Minibinder variants against a DNA transformation protein

The binder covered a surface made mostly of strands and loops on a DNA transformation protein from Gammaproteobacteria, where exposed aromatic and aliphatic side chains lay among lysines and arginines. Every structure and every effect on binding described here was predicted by computation, not measured.

Target sequence: MSANQFANSLHDVFSTFGPIHLKRMFGGHGVFSQGKMFALVVSDQLYIKVDAGMKQALEERGYSPFTYVRQGKTIALSYMEAPEEIYDDPDDACDWARQAYAAALAGK

Starting binder, 73 residues: SASERFLRGQYEEFFFVVGDPDVSDEDADRFVTASERELRAYVERNARRLSPEKRAEYLEDAGNLHFLMRALR

The predicted pose of the binder on its target:
């Protein structure tokens, strides 16, 4: 699946959550609702914005944060790999998207 | 391809700088402005070898860098 095909599928994935806007960025996409970015797509992987509680819960399930390491320094954005149920159940996708959106509004 | 490797390097450096809380907003903005210029210059220098689709994609990426920086910080 091409990067554009995967990103465009997110309109269906998040259909219960509501309308989203995709904005192309650096060979990936930012995923927006009502003007706020709550998720991003890089290398065909969806990452959702998280607060500390969401991050801990997803890490305990084996999901990874969006990080980069350069010259011994690790930089982590507050985004986590989207859990599998997002792709299987529109209600689960909605629940996660609402949490991600709330985390994005909190500014961290 | 060479252009894909160049773009990957640019995007990795962008996230490394923009995602670093120790980098001030002023320094991040200066970095992103320079990155935009470098990406546009790359497209210009390589216009003959890049497909129309790749040129459009890279120019769109360049035009979105400041917006993405603000969305992430």
């Amino acid at each position: 699946m091409s990067a554009n095909q995967f990103a465009n599928s997110l309109h269906d994935v998040f259909s219960t959550f509501g309308p989203i806007h995709l904005k192309r960025m650096f060979g990936g996409h930012g995923v927006f609702s009502q003007g706020k970015m709550f998720a991003l797509v890089v290398s065909d992987q969806l990452y959702i914005k998280v607060d500390a509680g969401m991050k801990q819960a997803l890490e305990e399930r084996g999901y990874s944060p969006f990080t980069y390491v350069r010259q011994g320094k690790t930089i982590a954005l507050s985004y986590m790999e989207a859990p599998e149920e997002i792709y299987d159940d529109p209600d689960d996708a909605c629940d996660w998207a609402r949490q991600a959106y709330a985390a994005a509004l909190a500014g961290k | 391809s060479a252009s894909e490797r160049f773009l990957r390097g640019q995007y990795e450096e962008f996230f490394f700088v923009v995602g670093d809380p120790d980098v001030s907003d002023e320094d991040a903005d200066r970095f992103v402005t320079a990155s935009e210029r470098e990406l546009r210059a790359y497209v210009e220098r390589n216009a003959r070898r890049l497909s129309p689709e790749k040129r459009a994609e890279y120019l769109e990426d360049a035009g979105n860098l400041h917006f993405l920086m603000r969305a992430l910080r």

In the starting model, binder helices 1 and 3 gathered around target F26, a loop residue. Helix 1 also reached target F66, Y68 and R70, and the loop after it met target K73 and I75. Helix 3 ran past target K23, R24, M25, F32 and M37. Each design was made from, and compared with, the best one so far, called the reference.

1. The predicted effect of D20F with N64E was to weaken binding. In the starting design, loop residue D20 formed a salt bridge with target K73 and rested against I75, while N64 in helix 3 touched target K23 and hydrogen-bonded to the R24 backbone. Phenylalanine cannot form a salt bridge, and glutamate lacks the amide donor of asparagine, so either change could have hurt. The new complex could not be placed reliably, and the starting design remained the reference.

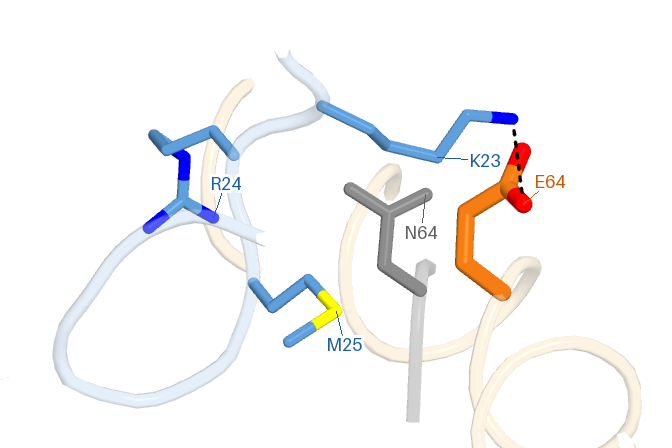
N64E beside target K23, R24 and M25, with the old side chain in gray, the new one in orange and target residues in blue. Dashes in these pictures mark polar contacts in a single prediction; the text goes by what most predictions agree on, which may be fewer bonds.

2. Under D20Y and D61F, the interface was predicted to become much weaker. D61 in helix 3 had paired with target R24, touched F26 and hydrogen-bonded to its backbone. Two small acids that met basic target residues thus became bulky rings at once. Lost charge pairing or crowding may have been responsible, but the model was too uncertain to show new contacts. Neither change was kept.

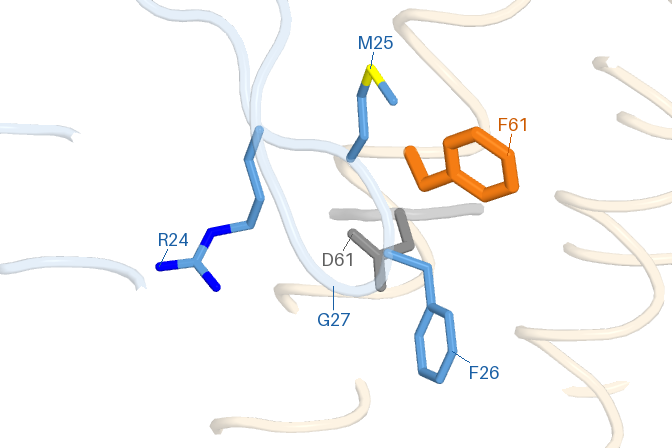
D61F with target R24, M25, F26 and G27.

3. Modelling F67T with L68I suggested better binding to the target. Both positions lay in helix 3. T67 kept the phenylalanine's contacts with target K23 and F32 but gave up M25, while I68 stayed on target M25 and exchanged M37 for F32. Binder D61 also gained contact with target M25. A smaller residue at 67 and a differently branched one at 68 may have let the helix settle more comfortably, though their contributions could not be separated. This design became the reference.

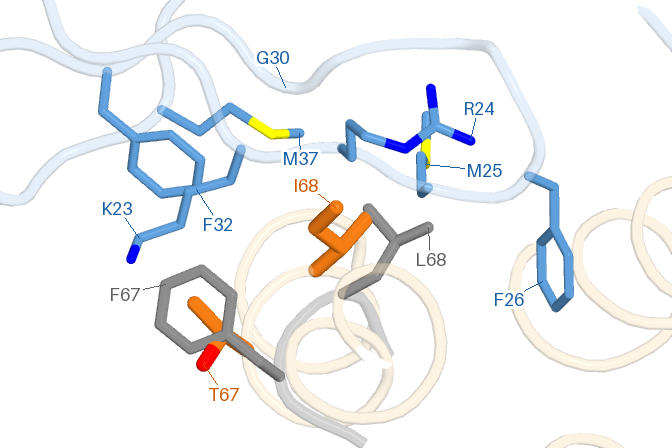
F67T and L68I among target residues including K23, M25, F32 and M37.

4. What E12N and F14V did to predicted binding was leave it about the same. In helix 1, E12 had lain against target Y68 and hydrogen-bonded to it, whereas N12 only grazed it. V14 lost the contact that F14 had made with target F26. Other contacts shifted both ways, with gains between binder E13 and target R70 and between binder I68 and target K23 and M37, perhaps offsetting the losses. The reference stood.

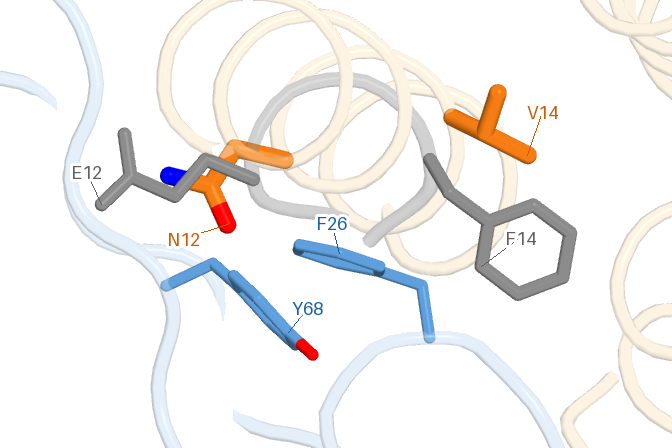
E12N and F14V with target F26 and Y68.

5. With L7V and D20E, the modelled interface became weaker. V7 in helix 1 still touched target F26, as leucine had. E20 preserved the salt bridge to target K73 but no longer lay against I75, and binder Y11 lost target V42. The longer acid may have fitted the loop less well despite its matching charge, although the smaller residue at 7 could also have contributed. Both changes were dropped.

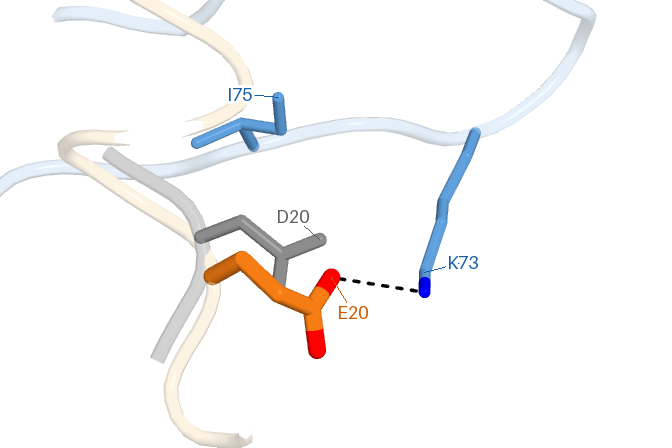
D20E with target K73 and I75.

6. Evaluating F15P with E57K pointed to much poorer predicted binding. F15 in helix 1 had sat on a hydrophobic patch of target M25, F66 and L77, and E57 in helix 3 had lain beside target R24. No dependable binding arrangement emerged for the variant. Proline removed the ring and probably disturbed the helix, while lysine would have put a positive charge near an arginine. The reference was unchanged.

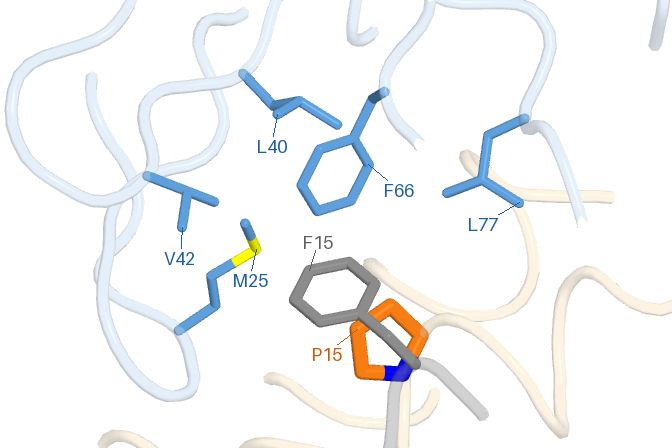
F15P with target M25, L40, V42, F66 and L77.

7. The computed effect of F16I with E57V was to weaken binding greatly. F16 in helix 1 had spanned target Y68, R70, K73 and I75, but I16 reached only R70. V57 still touched target R24. Binder D20 lost its salt bridge to target K73, and binder L7 lost target F26. A broad ring may cover the long target side chains better than isoleucine can, but both new residues are also beta-branched, which helices tend to disfavor. The design was set aside.

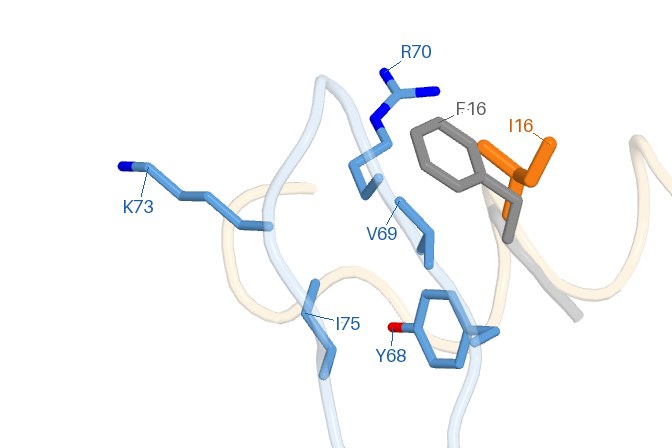
F16I with target Y68, V69, R70, K73 and I75.

8. Under N64Y and L72M, the interface was expected to become far weaker. In the reference, N64 hydrogen-bonded to the backbone of target R24, and L72, near the end of helix 3, lay against target M37 and Y79. Tyrosine may have been too large for a site so close to the target backbone, and methionine is more flexible than leucine. Without a trustworthy model of the complex, neither explanation could be checked. Neither change went forward.

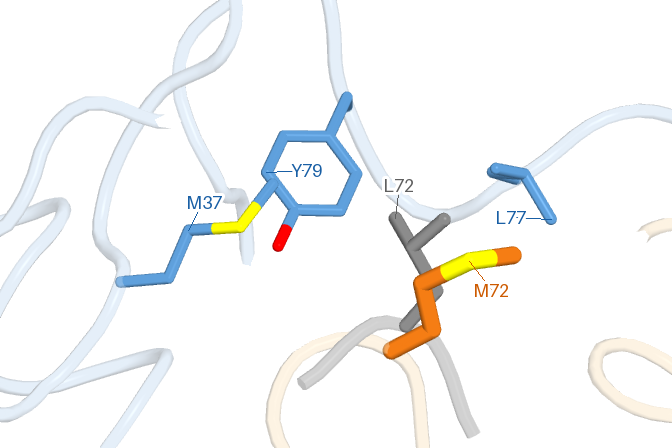
L72M with target M37, L77 and Y79.

9. Calculations on E60D with N64D suggested much poorer binding. Shortening E60 in helix 3 nearly removed its contact with target R24. D64 gained a salt bridge to target K23 but lost the hydrogen bond to the R24 backbone. Binder D61 also lost its contact with target M25 and its bond to the F26 backbone. The new charge pair apparently did not make up for a looser fit along this stretch, and the reference was retained.

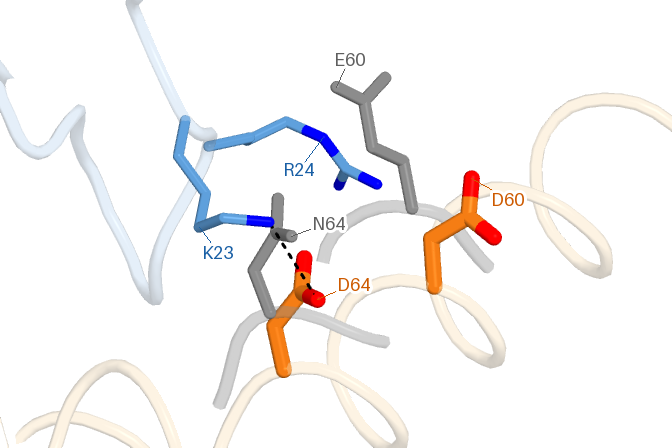
E60D and N64D with target K23 and R24.

10. E12R and D61L together left predicted binding about as it was. R12 stayed against target Y68, now with a hydrogen bond involving backbone. L61 gave up the aspartate's salt bridge and hydrogen bond but lay across target R24, M25 and F26, while binder E60 took up a salt bridge with target R24. Nonpolar contact and a neighboring acid thus seemed able to stand in for D61. With no clear gain, the reference stayed.

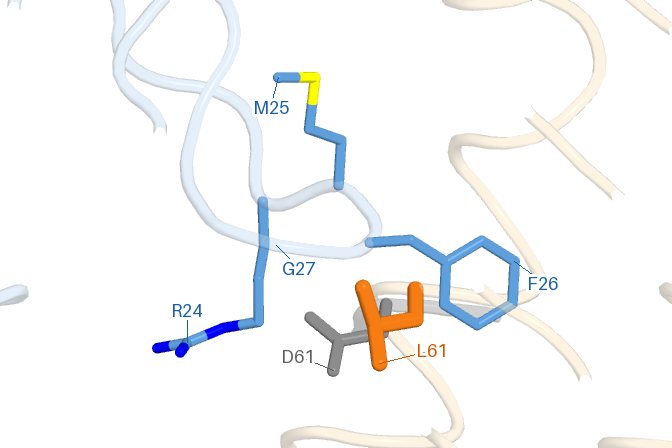
D61L with target R24, M25, F26 and G27.

11. Under L7I and D20S, the computed interface became weaker. I7 kept the contact with target F26. S20 had no charge to pair with target K73 and only brushed I75. The visible losses were at position 20, consistent with a preference for aspartate there, although a cost from isoleucine could not be excluded. The changes were not kept.

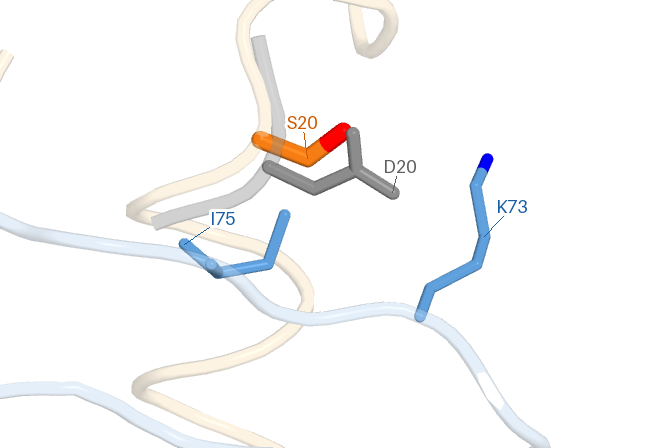
D20S with target K73 and I75.

12. Modelling E12M with D20A indicated poorer binding. M12 made no lasting contact where glutamate had bonded to target Y68, and A20 touched target R70 in place of K73 and I75. The surrounding contacts rearranged: binder F16 exchanged target I75 for Q71, the backbone of binder G19 bonded to target Y68, and binder D22 paired with target R70. These seemed inadequate substitutes for the old contacts, and the reference held.

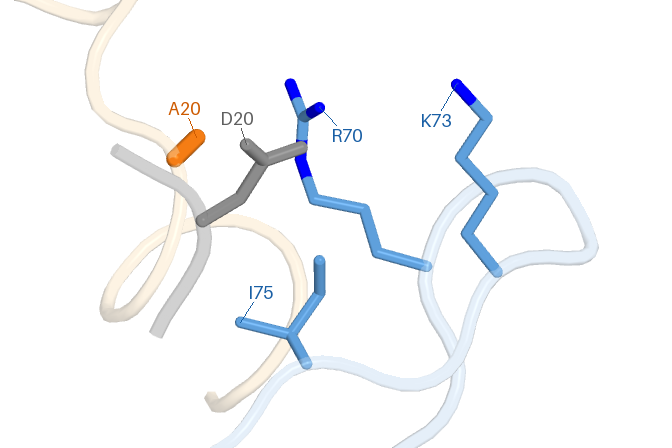
D20A with target R70, K73 and I75.

13. What F15Y and G19Y did to predicted binding was weaken it sharply. Y15 kept target M25 but traded F66 and L77 for Y68. At the end of helix 1, where glycine had scarcely reached the target, Y19 touched target L77 and hydrogen-bonded to S78. Binder D20, however, lost both target K73 and I75. The hydroxyl at 15 may have suited the hydrophobic patch poorly, or the bulk at 19 may have displaced the loop. Both changes were discarded.

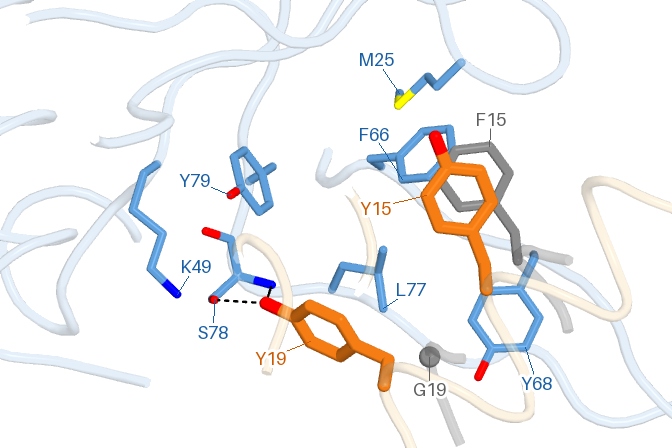
F15Y and G19Y among target residues including M25, F66, Y68, L77 and S78.

14. Under Y11S and E12R, the interface was predicted to become neither stronger nor weaker. Y11 in helix 1 had touched target F26 and V42, whereas S11 touched M25 and F26. R12 extended over target V42, F66 and Y68, and hydrogen-bonded to the backbone of target T67 where glutamate had bonded to Y68. The long arginine may have covered surface vacated by the tyrosine. The reference remained in place.

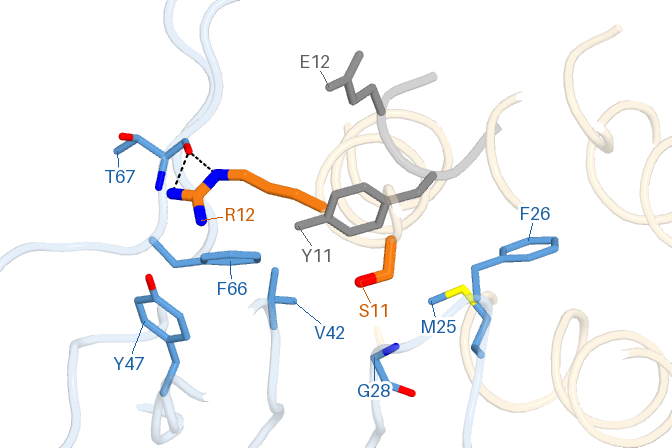
Y11S and E12R among target residues including M25, F26, V42, F66 and T67.

15. Calculations on Y11R with D27K suggested much better binding. R11 kept the tyrosine's contacts with target F26 and V42, added M25 and hydrogen-bonded to the F26 backbone. Arginine plausibly suited this site because its long stem can pack while its tip donates hydrogen bonds. Binder F14 also gained target M25, and binder E57 and D61 bonded to target N4 and the G27 backbone, respectively. Position 27 in helix 2 made no stable target contact before or after, but an indirect contribution remained possible. Both changes entered the new reference.

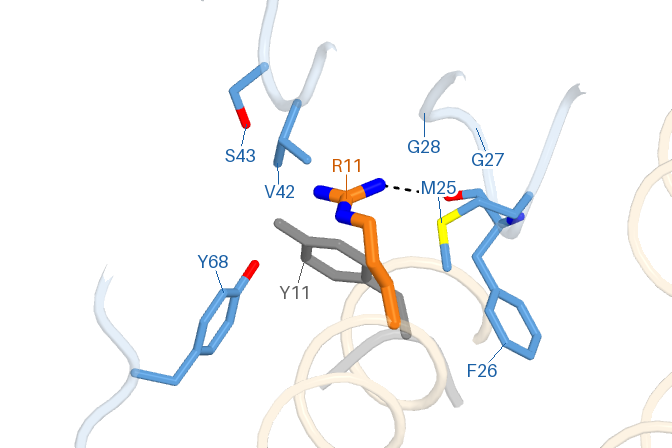
Y11R among target residues including M25, F26, G27 and V42.

16. The expected effect of F16E with T67Y was to weaken binding greatly. E16 touched target Y68 and R70 but lost the ring's contacts with K73 and I75, and binder D20 switched its salt bridge from target K73 to R70. Y67 kept target K23 and F32 and added a hydrogen bond to the G35 backbone. The losses resembled those in design 7, again suggesting a role for F16, though renewed bulk at 67 might also have cost something. The reference was kept.

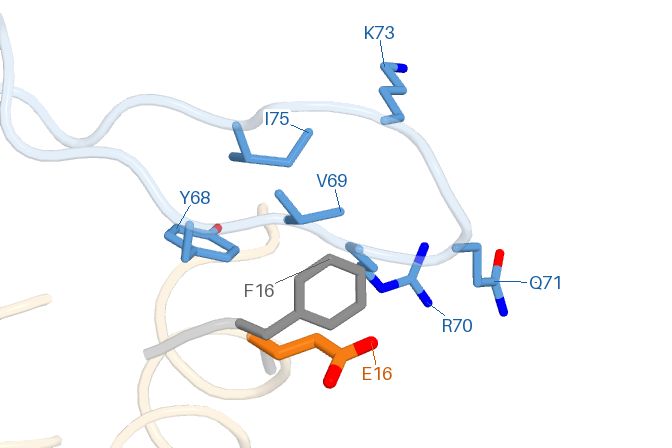
F16E among target residues including Y68, R70, K73 and I75.

17. With R11L and T67N, the modelled interface became far weaker. L11 touched target F26 and F66 but lost M25, V42 and the backbone hydrogen bond, which a leucine side chain cannot make. N67 left target F32 and hardly reached K23. Binder F15 also lost target V42 and F66, and binder F16 lost target K73. Both helices had given up contacts, so the decline could not be assigned to one change. Neither was adopted.

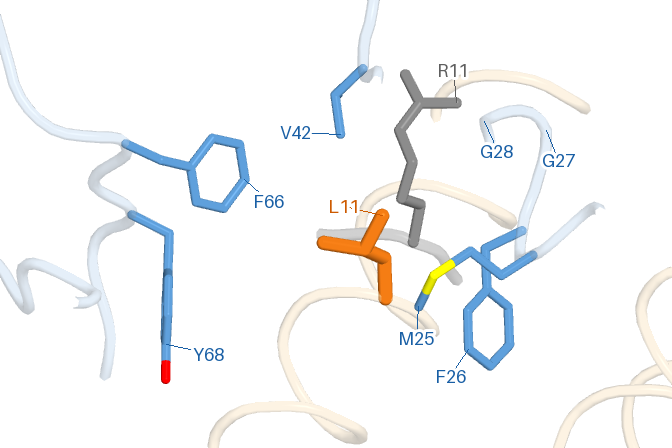
R11L among target residues including M25, F26, V42 and F66.

18. Evaluating R11Y with E57T gave much poorer predicted binding. The restored tyrosine touched only target F26, without the backbone hydrogen bond. T57 stayed against target R24 but lost the bond to N4, and binder F14 lost target M25. Since K27 was still present, the result fitted a role for R11 in the earlier gain, although the change at 57 prevented a clean test. The reference did not change.

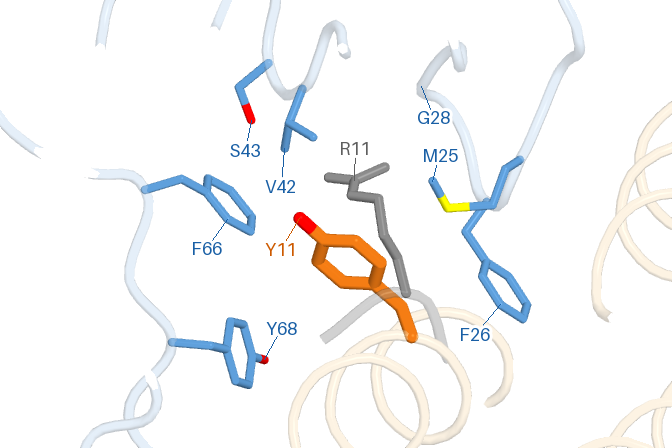
R11Y among target residues including M25, F26, V42 and Y68.

The best design overall was design 15, which carried Y11R, D27K, F67T and L68I. Its predicted binding was far better than that of the start, and its interface was modelled with confidence.

Final binder: SASERFLRGQREEFFFVVGDPDVSDEKADRFVTASERELRAYVERNARRLSPEKRAEYLEDAGNLHTIMRALR

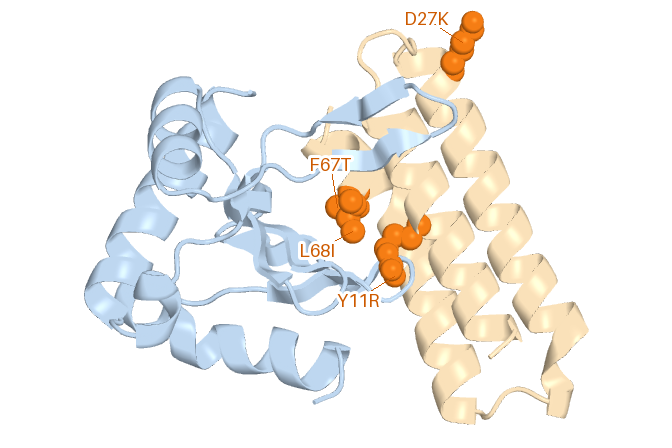
The whole final complex, with the target in pale blue, the binder in pale orange and the side chains that differ from the start as orange spheres.

The predictions favored a binder that surrounded target M25 and F26 with nonpolar contacts while hydrogen-bonding to the nearby backbone. Because changes came in pairs, the preferences at single positions were inferences. In helix 1, they pointed to arginine at 11 for both packing and a backbone bond, phenylalanine at 15 for the patch around target F66 and L77, and phenylalanine at 16 across target R70, K73 and I75. In the loop, they favored aspartate at 20, meeting both target K73 and I75. In helix 3, they favored glutamates at 57 and 60 beside target R24, asparagine at 64 for the R24 backbone, and threonine at 67 with isoleucine at 68 over the strands, with leucine retained at 72.

Binder positions 12, 14 and 61 accepted some substitutions when other contacts appeared to compensate. The predictions argued against proline in helix 1, replacing either phenylalanine at 15 or 16, any of the tested replacements of D20 or N64, and large rings at 19 or 61. An added salt bridge or hydrogen bond was often not enough when established contacts were lost alongside it.